Target, a DUF6894 family protein from an unclassified Methylobacterium: MPLYFFDVYDGIMQLDEEGTECADLQAARLVAKQLLPNIARDELSQSADSHIYAVVVSDADHCPVYTVSLTVIGLWIIR

Starting antibody Fv, numbered sequentially along each chain: VH: EVQLVESGGGLVQPGGSLRLSCAASGFQLGVYYIHWVRQSPGKGLEWVARINDVLGRIRYADSVKGRFTISADTSKNTAYLQMNSLRAEDTAIYYCSRQWLKPQSPLDYWGQGTLVTVSS VL: DIQMTQSPILLSASVGDRVTITCRASQDISSDLAWYQQRTNGSPRLLIYSASTLQSGVPSRFSGSRSGTDFTLTISSLQPEDEADYYCQQNYSSYLTFGAGTKVEIK

Modelled complex:
Amino acid sequence: MPLYFFDVYDGIMQLDEEGTECADLQAARLVAKQLLPNIARDELSQSADSHIYAVVVSDADHCPVYTVSLTVIGLWIIR
Amino acid sequence: EVQLVESGGGLVQPGGSLRLSCAASGFQLGVYYIHWVRQSPGKGLEWVARINDVLGRIRYADSVKGRFTISADTSKNTAYLQMNSLRAEDTAIYYCSRQWLKPQSPLDYWGQGTLVTVSS
Amino acid sequence: DIQMTQSPILLSASVGDRVTITCRASQDISSDLAWYQQRTNGSPRLLIYSASTLQSGVPSRFSGSRSGTDFTLTISSLQPEDEADYYCQQNYSSYLTFGAGTKVEIK
Repeated sequence: MPLYFFDVYDGIMQLDEEGTECADLQAARLVAKQLLPNIARDELSQSADSHIYAVVVSDADHCPVYTVSLTVIGLWIIR
Repeated sequence: EVQLVESGGGLVQPGGSLRLSCAASGFQLGVYYIHWVRQSPGKGLEWVARINDVLGRIRYADSVKGRFTISADTSKNTAYLQMNSLRAEDTAIYYCSRQWLKPQSPLDYWGQGTLVTVSS
Repeated sequence: DIQMTQSPILLSASVGDRVTITCRASQDISSDLAWYQQRTNGSPRLLIYSASTLQSGVPSRFSGSRSGTDFTLTISSLQPEDEADYYCQQNYSSYLTFGAGTKVEIK
């Protein structure tokens, strides 16, 4: 099975040096979409009101092939 | 608060089996490796296995490979260690601990441990 | 396997003393080393990671340093509550290994 790498951004880009075998890019895409909410859920209460979480999927040659992100924008509604 | 609670230890005869549980609270398993680390009387700490279920990553120490199986159930936020073909040298306190998926992160939280005794 | 050689095995010191524990890796592990404390009947507790970064909530009398493959845990002024076993651990490899431990006793 092809090897894919799942780099994580949570304010700092953290490279995946191990990789995960997935059947194809669609399988890797689903892994990235599952991973992203877990990162956000773990870190959201400690993050700033404006913050971006992302996963970048790269193929075995370390070429990016897919990305998914989640943007948090918190605003006070005052007046 | 982050908490890990091990359970399932006990007395078992050589060749027997036990299943350990590591119940996590205050965080989700998905962005962590869960490790099992054991400590025998008079010995130090020995790493046993680790898992991250989302990424499908599992590793075993050579001393347990083929006999132990690590797994996770994300719906219960719990990791497991199935121990088969137990030997006297497997007698230890078994801890679970977490490691963030960030490369080279430490084992930052540990449970209280569960005692496994393998004796005739 | 990466072997971690820890010394001394036993260290006896008085309150207020400067205590040093050494850990040597069998190969280069960069700064991928952690130190743990384990008090009697307790679980391991993370003190230092990345060789020299102090974990949140750990007293500042604890410090770590690296010189090549030699790593040092220092307690600048030993306190009664520091009586414990101390372990180094490399996480350079996904096959984690620990030092054999150092017992620190109060005279």

All structures and verdicts on binding here come from prediction, not measurement.

Round 1 pairs heavy Y33Q/R59Q and is predicted to be neutral, so the starting design stays. Heavy Tyr33 loses its hydrogen bond to target Glu18, and heavy Arg59 its salt bridge to the same residue. Heavy Arg57 picks up a salt bridge to that glutamate, which may compensate.

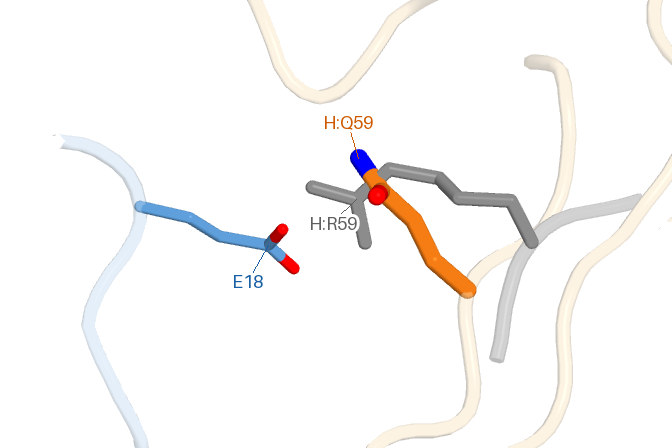
Heavy R59Q beside target Glu18, with the old side chain gray, the new one orange and the target blue. The close-ups each come from a single predicted structure, whose polar contacts are dashed; some don't hold up in repeat predictions, and the text doesn't count them.

In round 2, heavy Q28S is expected to make little difference and is set aside. Heavy Gln28 rests against target Arg41, whereas serine hydrogen-bonds to target Asn38 and Arg41 and makes a backbone hydrogen bond with target Asp42. Heavy Val31 loses contact with that aspartate, possibly offsetting the new bonds.

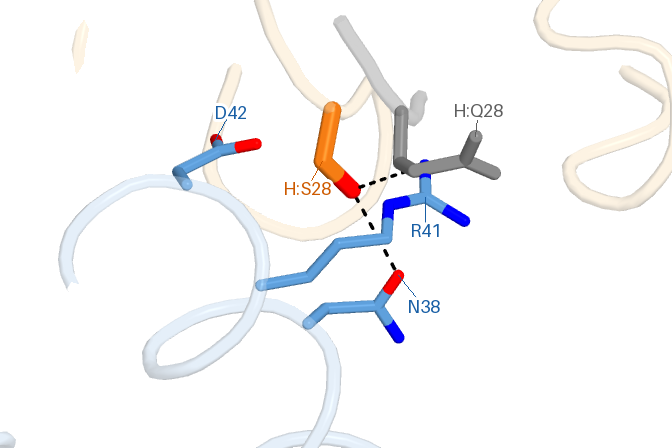
Heavy Q28S with target Asn38, Arg41 and Asp42.

Heavy Q104H, in round 3, gives a better predicted binder and is carried forward. The glutamine only grazes target Glu17, while histidine hydrogen-bonds to it. The more rigid ring may hold a donor where the carboxylate can reach it.

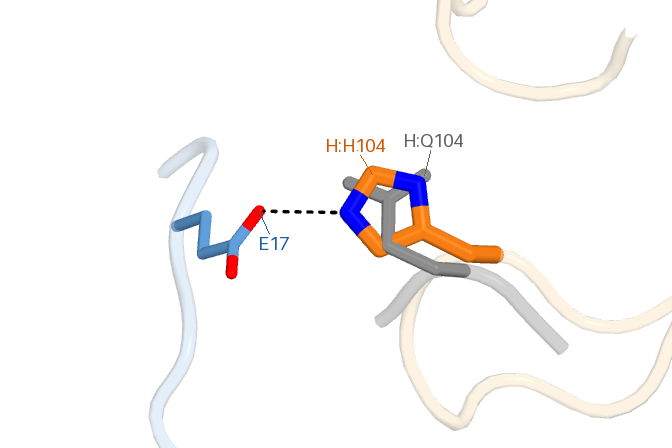
Heavy Q104H with target Glu17.

Round 4 tries heavy R57N, and the modelled interface deteriorates sharply. Heavy Arg57 forms a salt bridge with target Asp16, lies along target Glu18 and Gly19, and hydrogen-bonds to target Thr20 and the Gly19 backbone. With asparagine, the antibody cannot be placed reliably. A short, neutral side chain probably cannot span this acidic loop.

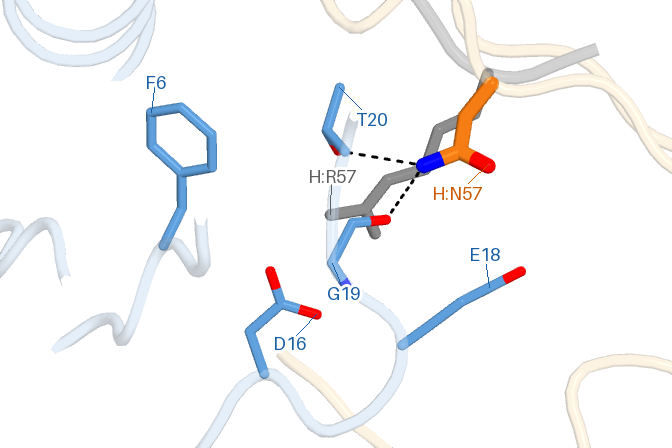
Heavy R57N with target Phe6, Asp16, Glu18, Gly19 and Thr20.

With heavy G30I, round 5 is expected to yield a stronger binder, which becomes the best design so far. Glycine scarcely reaches target Leu35 and Asn38, but isoleucine sits against target Gln34 and Asn38, plausibly filling space along the helix. Elsewhere, heavy Trp100 gains contact with target Ile39 and heavy Lys102 a salt bridge to target Glu43, while heavy Pro103 leaves target Glu17.

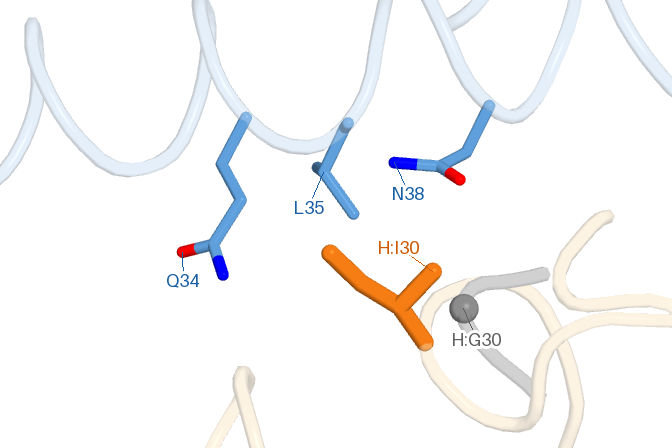
Heavy G30I with target Gln34, Leu35 and Asn38.

Round 6, heavy V54E/L101F, leaves predicted binding about level, and neither substitution is kept. Glutamate at heavy 54 meets target Gln34 as valine does. Heavy Leu101 only brushes target Leu35, whereas phenylalanine settles on target Val8 and Ile39, and heavy Lys102 also reaches that valine. The added packing brings no net benefit, and the contacts do not show why.

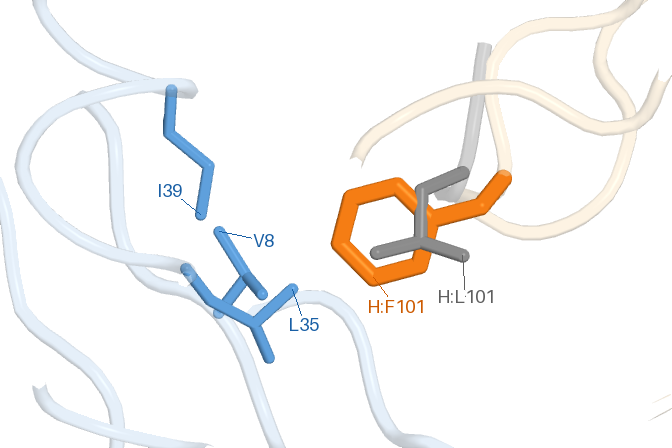
Heavy L101F with target Val8, Leu35 and Ile39.

Heavy Q28S/K102T in round 7 is predicted to be beneficial, and both substitutions join the best design so far. Heavy Ser28 trades contact with target Arg41 for packing and a hydrogen bond at target Asn38. Heavy Thr102 gives up lysine's salt bridges to target Asp10 and Glu43, but stays against target Gln14 and adds a hydrogen bond to it. Heavy Trp100 also bonds to that glutamine, heavy Pro103 returns to target Glu17, and heavy Tyr32 loses its hydrogen bond to target Asp42. Round 2 hints that the threonine matters more, but the background has changed since then, so the credit stays with the pair.

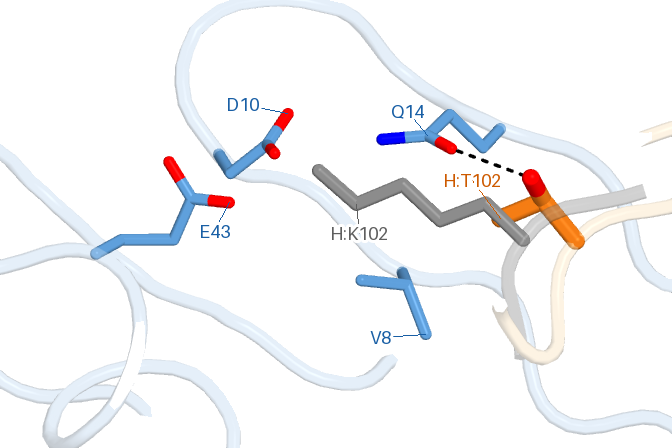
Heavy K102T with target Val8, Asp10, Gln14 and Glu43.

Round 8 introduces heavy S28H/V31A, which is expected to hurt. Histidine at heavy 28 bonds to target Arg41 instead of Asn38. Heavy Val31 covers target Leu35, Asn38 and Ile39, of which alanine retains only the asparagine, and heavy Trp100 loses its bond to target Gln14. Reduced hydrophobic cover on the helix is a plausible cause, though neither substitution is tested alone.

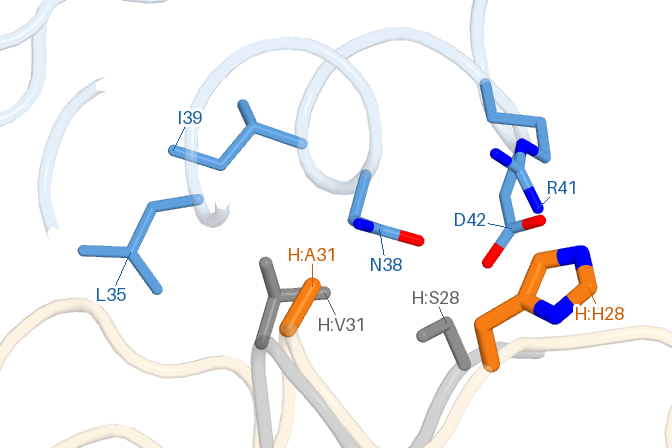
Heavy S28H/V31A with target Leu35, Asn38, Ile39, Arg41 and Asp42.

In round 9, heavy R59T is predicted to be neutral and is not adopted. The salt bridge to target Glu18 disappears, and threonine finds no lasting partner. As in round 1, this arginine seems dispensable, perhaps because heavy Arg50 also pairs with that glutamate.

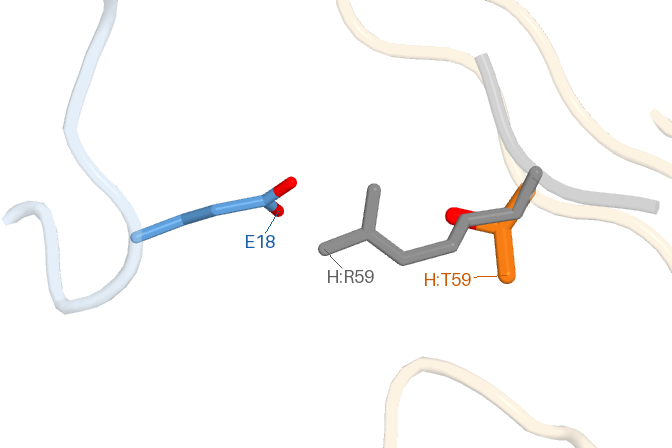
Heavy R59T with target Glu18.

Heavy L55H makes the round 10 design a far poorer predicted binder. Heavy Leu55 lies against target Phe6 and makes a backbone hydrogen bond with target Thr20, while the histidine variant has no dependable modelled placement. A polar ring probably suits this hydrophobic spot badly.

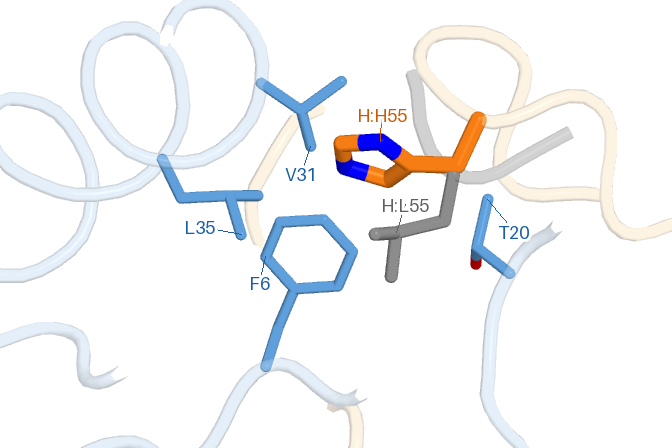
Heavy L55H, overlaid on the earlier design's pose, with target Phe6, Thr20, Val31 and Leu35.

Round 11 combines heavy V54I/W100R and is expected to give a weaker binder. Isoleucine at heavy 54 preserves the contact with target Gln34. Arginine at heavy 100 makes a salt bridge to target Glu43 in place of tryptophan's hydrogen bond to target Gln14 and packing against target Ile39. Heavy Ile30 also slips off target Leu35. Losing the indole looks the likelier cause, although the two changes are not separated.

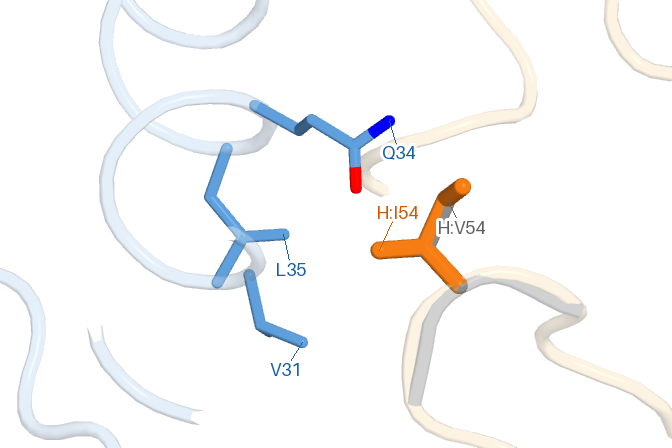
Heavy V54I with target Val31, Gln34 and Leu35.

For heavy S28E/T102S, in round 12, the predicted effect is strongly deleterious. Heavy Glu28 leaves target Asn38 for a salt bridge with target Arg41, and heavy Ser102 hardly reaches target Gln14, to which threonine bonds. Heavy Tyr32 regains its bond to target Asp42, but heavy Ile30 and Val31 lose target Leu35, and heavy Pro103 loses target Glu17. The new polar contacts apparently fail to repay these losses.

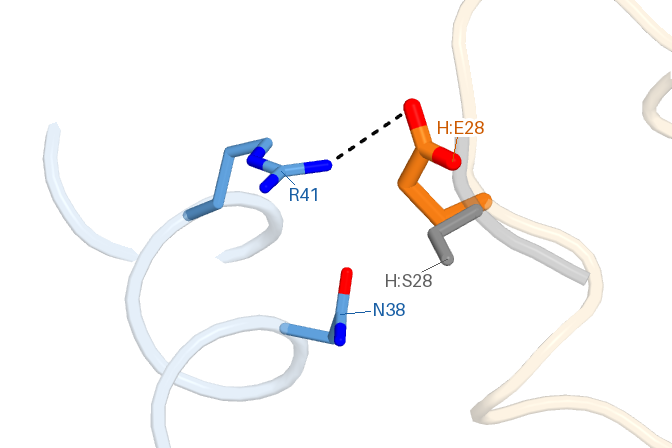
Heavy S28E with target Asn38 and Arg41.

Round 13 takes heavy S28E alone, and it too is expected to hurt greatly, so the damage does not require heavy T102S. Again the hydrogen bond to target Asn38 gives way to a salt bridge with target Arg41, heavy Tyr32 bonds to target Asp42, and heavy Ile30 loses target Leu35. Since glutamine and serine fare alike in round 2, the trouble may be the charge, which could shift the loop or sit unfavorably near target Asp42.

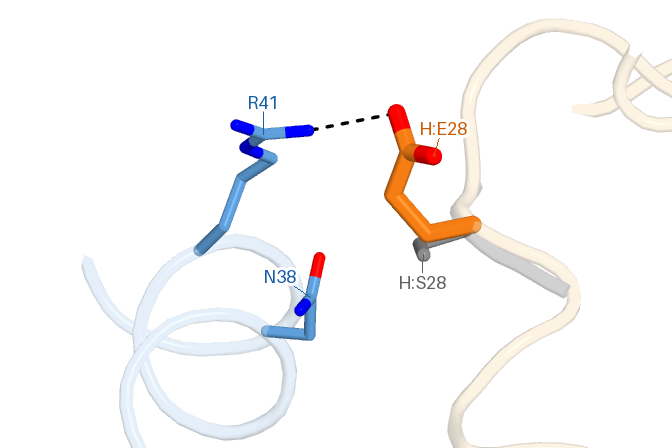
Heavy S28E as a single substitution, with target Asn38 and Arg41.

Under heavy W100I, in round 14, the modelled interface deteriorates severely. Isoleucine holds neither target Gln14 nor Ile39, suggesting that tryptophan's large surface and ring NH are hard to replace. Heavy Ser28 gains a bond to target Arg41, but the losses spread: heavy Ile30, Arg57 and His104 give up interactions with target Leu35, Gly19 and Glu17, respectively.

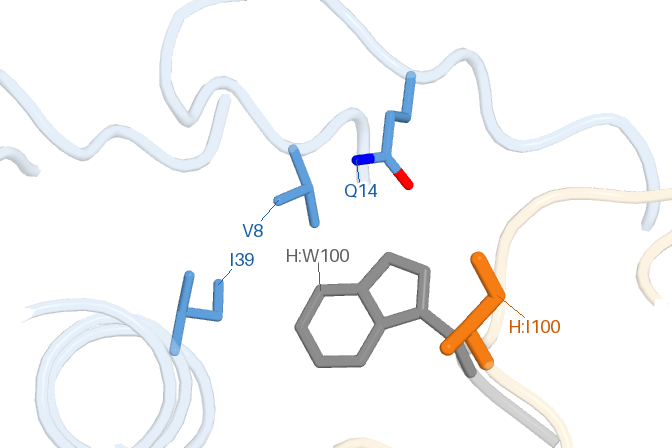
Heavy W100I with target Val8, Gln14 and Ile39.

The round 15 variant, heavy L55N/T102S, is expected to be a much weaker binder. It replaces the leucine lying on target Phe6 and the threonine bonded to target Gln14, and its position is too uncertain to assign new contacts. A polar residue at heavy 55 echoes round 10, but the serine may contribute.

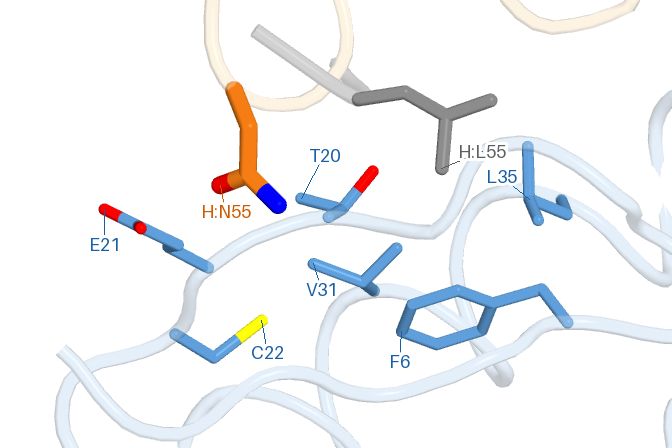
Heavy L55N, overlaid on the earlier design's pose, with target Phe6, Thr20, Glu21, Cys22, Val31 and Leu35.

Round 16 tests heavy L55Y, which is predicted to be highly deleterious. No convincing binding geometry emerges to replace leucine's contacts with target Phe6 and Thr20. An aromatic ring might seem a natural partner for phenylalanine, but the site appears to prefer a compact, nonpolar side chain.

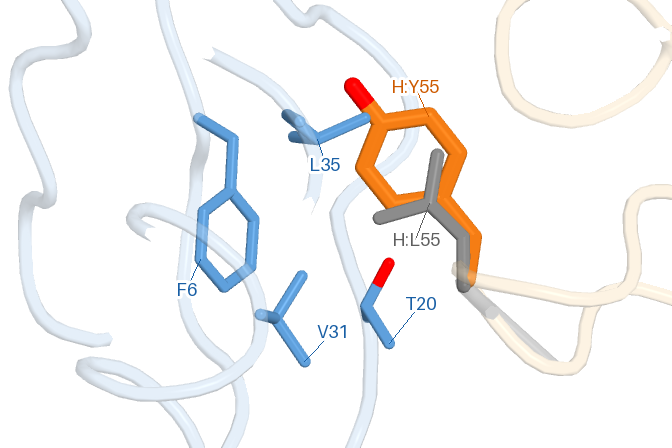
Heavy L55Y with target Phe6, Thr20, Val31 and Leu35.

Heavy R57K, in round 17, gives a much poorer predicted binder. Lysine keeps the salt bridge to target Asp16 and the contact with target Glu18, but loses the hydrogen bonds to target Gly19 and Thr20. Heavy Ser28 and Ile30 also lose packing against target Asn38 and Leu35, respectively. Charge alone seems insufficient without the guanidinium group's several donors.

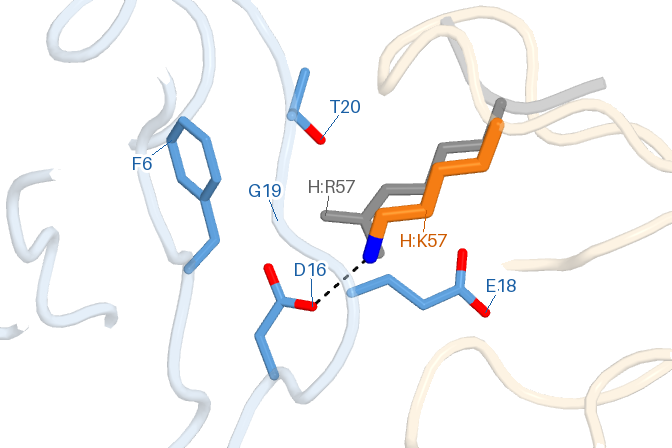
Heavy R57K with target Phe6, Asp16, Glu18, Gly19 and Thr20.

The best design overall comes from round 7 and carries heavy Q28S/G30I/K102T/Q104H, with the light chain unchanged. It is expected to be a far stronger binder than the start, and its interface is modelled with moderate confidence.

Final design: VH: EVQLVESGGGLVQPGGSLRLSCAASGFSLIVYYIHWVRQSPGKGLEWVARINDVLGRIRYADSVKGRFTISADTSKNTAYLQMNSLRAEDTAIYYCSRQWLTPHSPLDYWGQGTLVTVSS VL: DIQMTQSPILLSASVGDRVTITCRASQDISSDLAWYQQRTNGSPRLLIYSASTLQSGVPSRFSGSRSGTDFTLTISSLQPEDEADYYCQQNYSSYLTFGAGTKVEIK

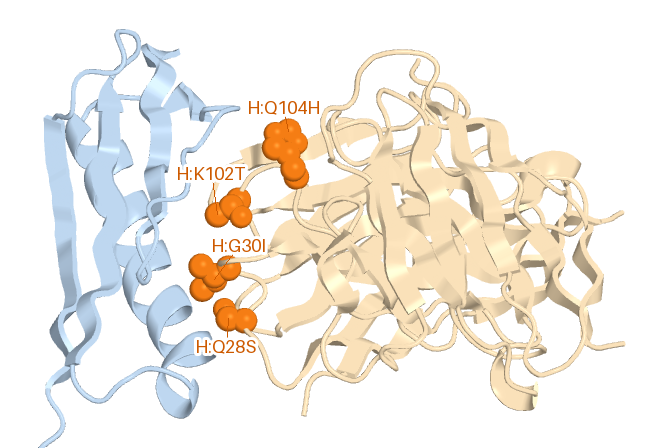
The final complex, with the target pale blue, the binder pale orange and side chains that differ from the start as orange spheres.

The predictions favor a heavy chain that grips both the target's acidic loop and its helix. On the loop side, they call for arginine at heavy 57 to span target Asp16 to Thr20, leucine at heavy 55 against target Phe6, and histidine at heavy 104 to bond with target Glu17. Heavy Arg50 pairs with target Glu18 but is never varied, while heavy 59 tolerates losing its charge. Along the helix, the preferred design has branched hydrophobic residues at heavy 30 and 31 over target Leu35, Asn38 and Ile39, and a small, neutral hydrogen-bonding residue at heavy 28. Heavy Trp100 links target Ile39 and Gln14, with heavy Thr102 also bonding to that glutamine.

The predictions argue against glutamate at heavy 28, polar or aromatic replacements at heavy 55, giving up heavy Trp100, and even the conservative lysine at heavy 57. New salt bridges to target Arg41 or Glu43 are not expected to help when they displace close packing and hydrogen bonds.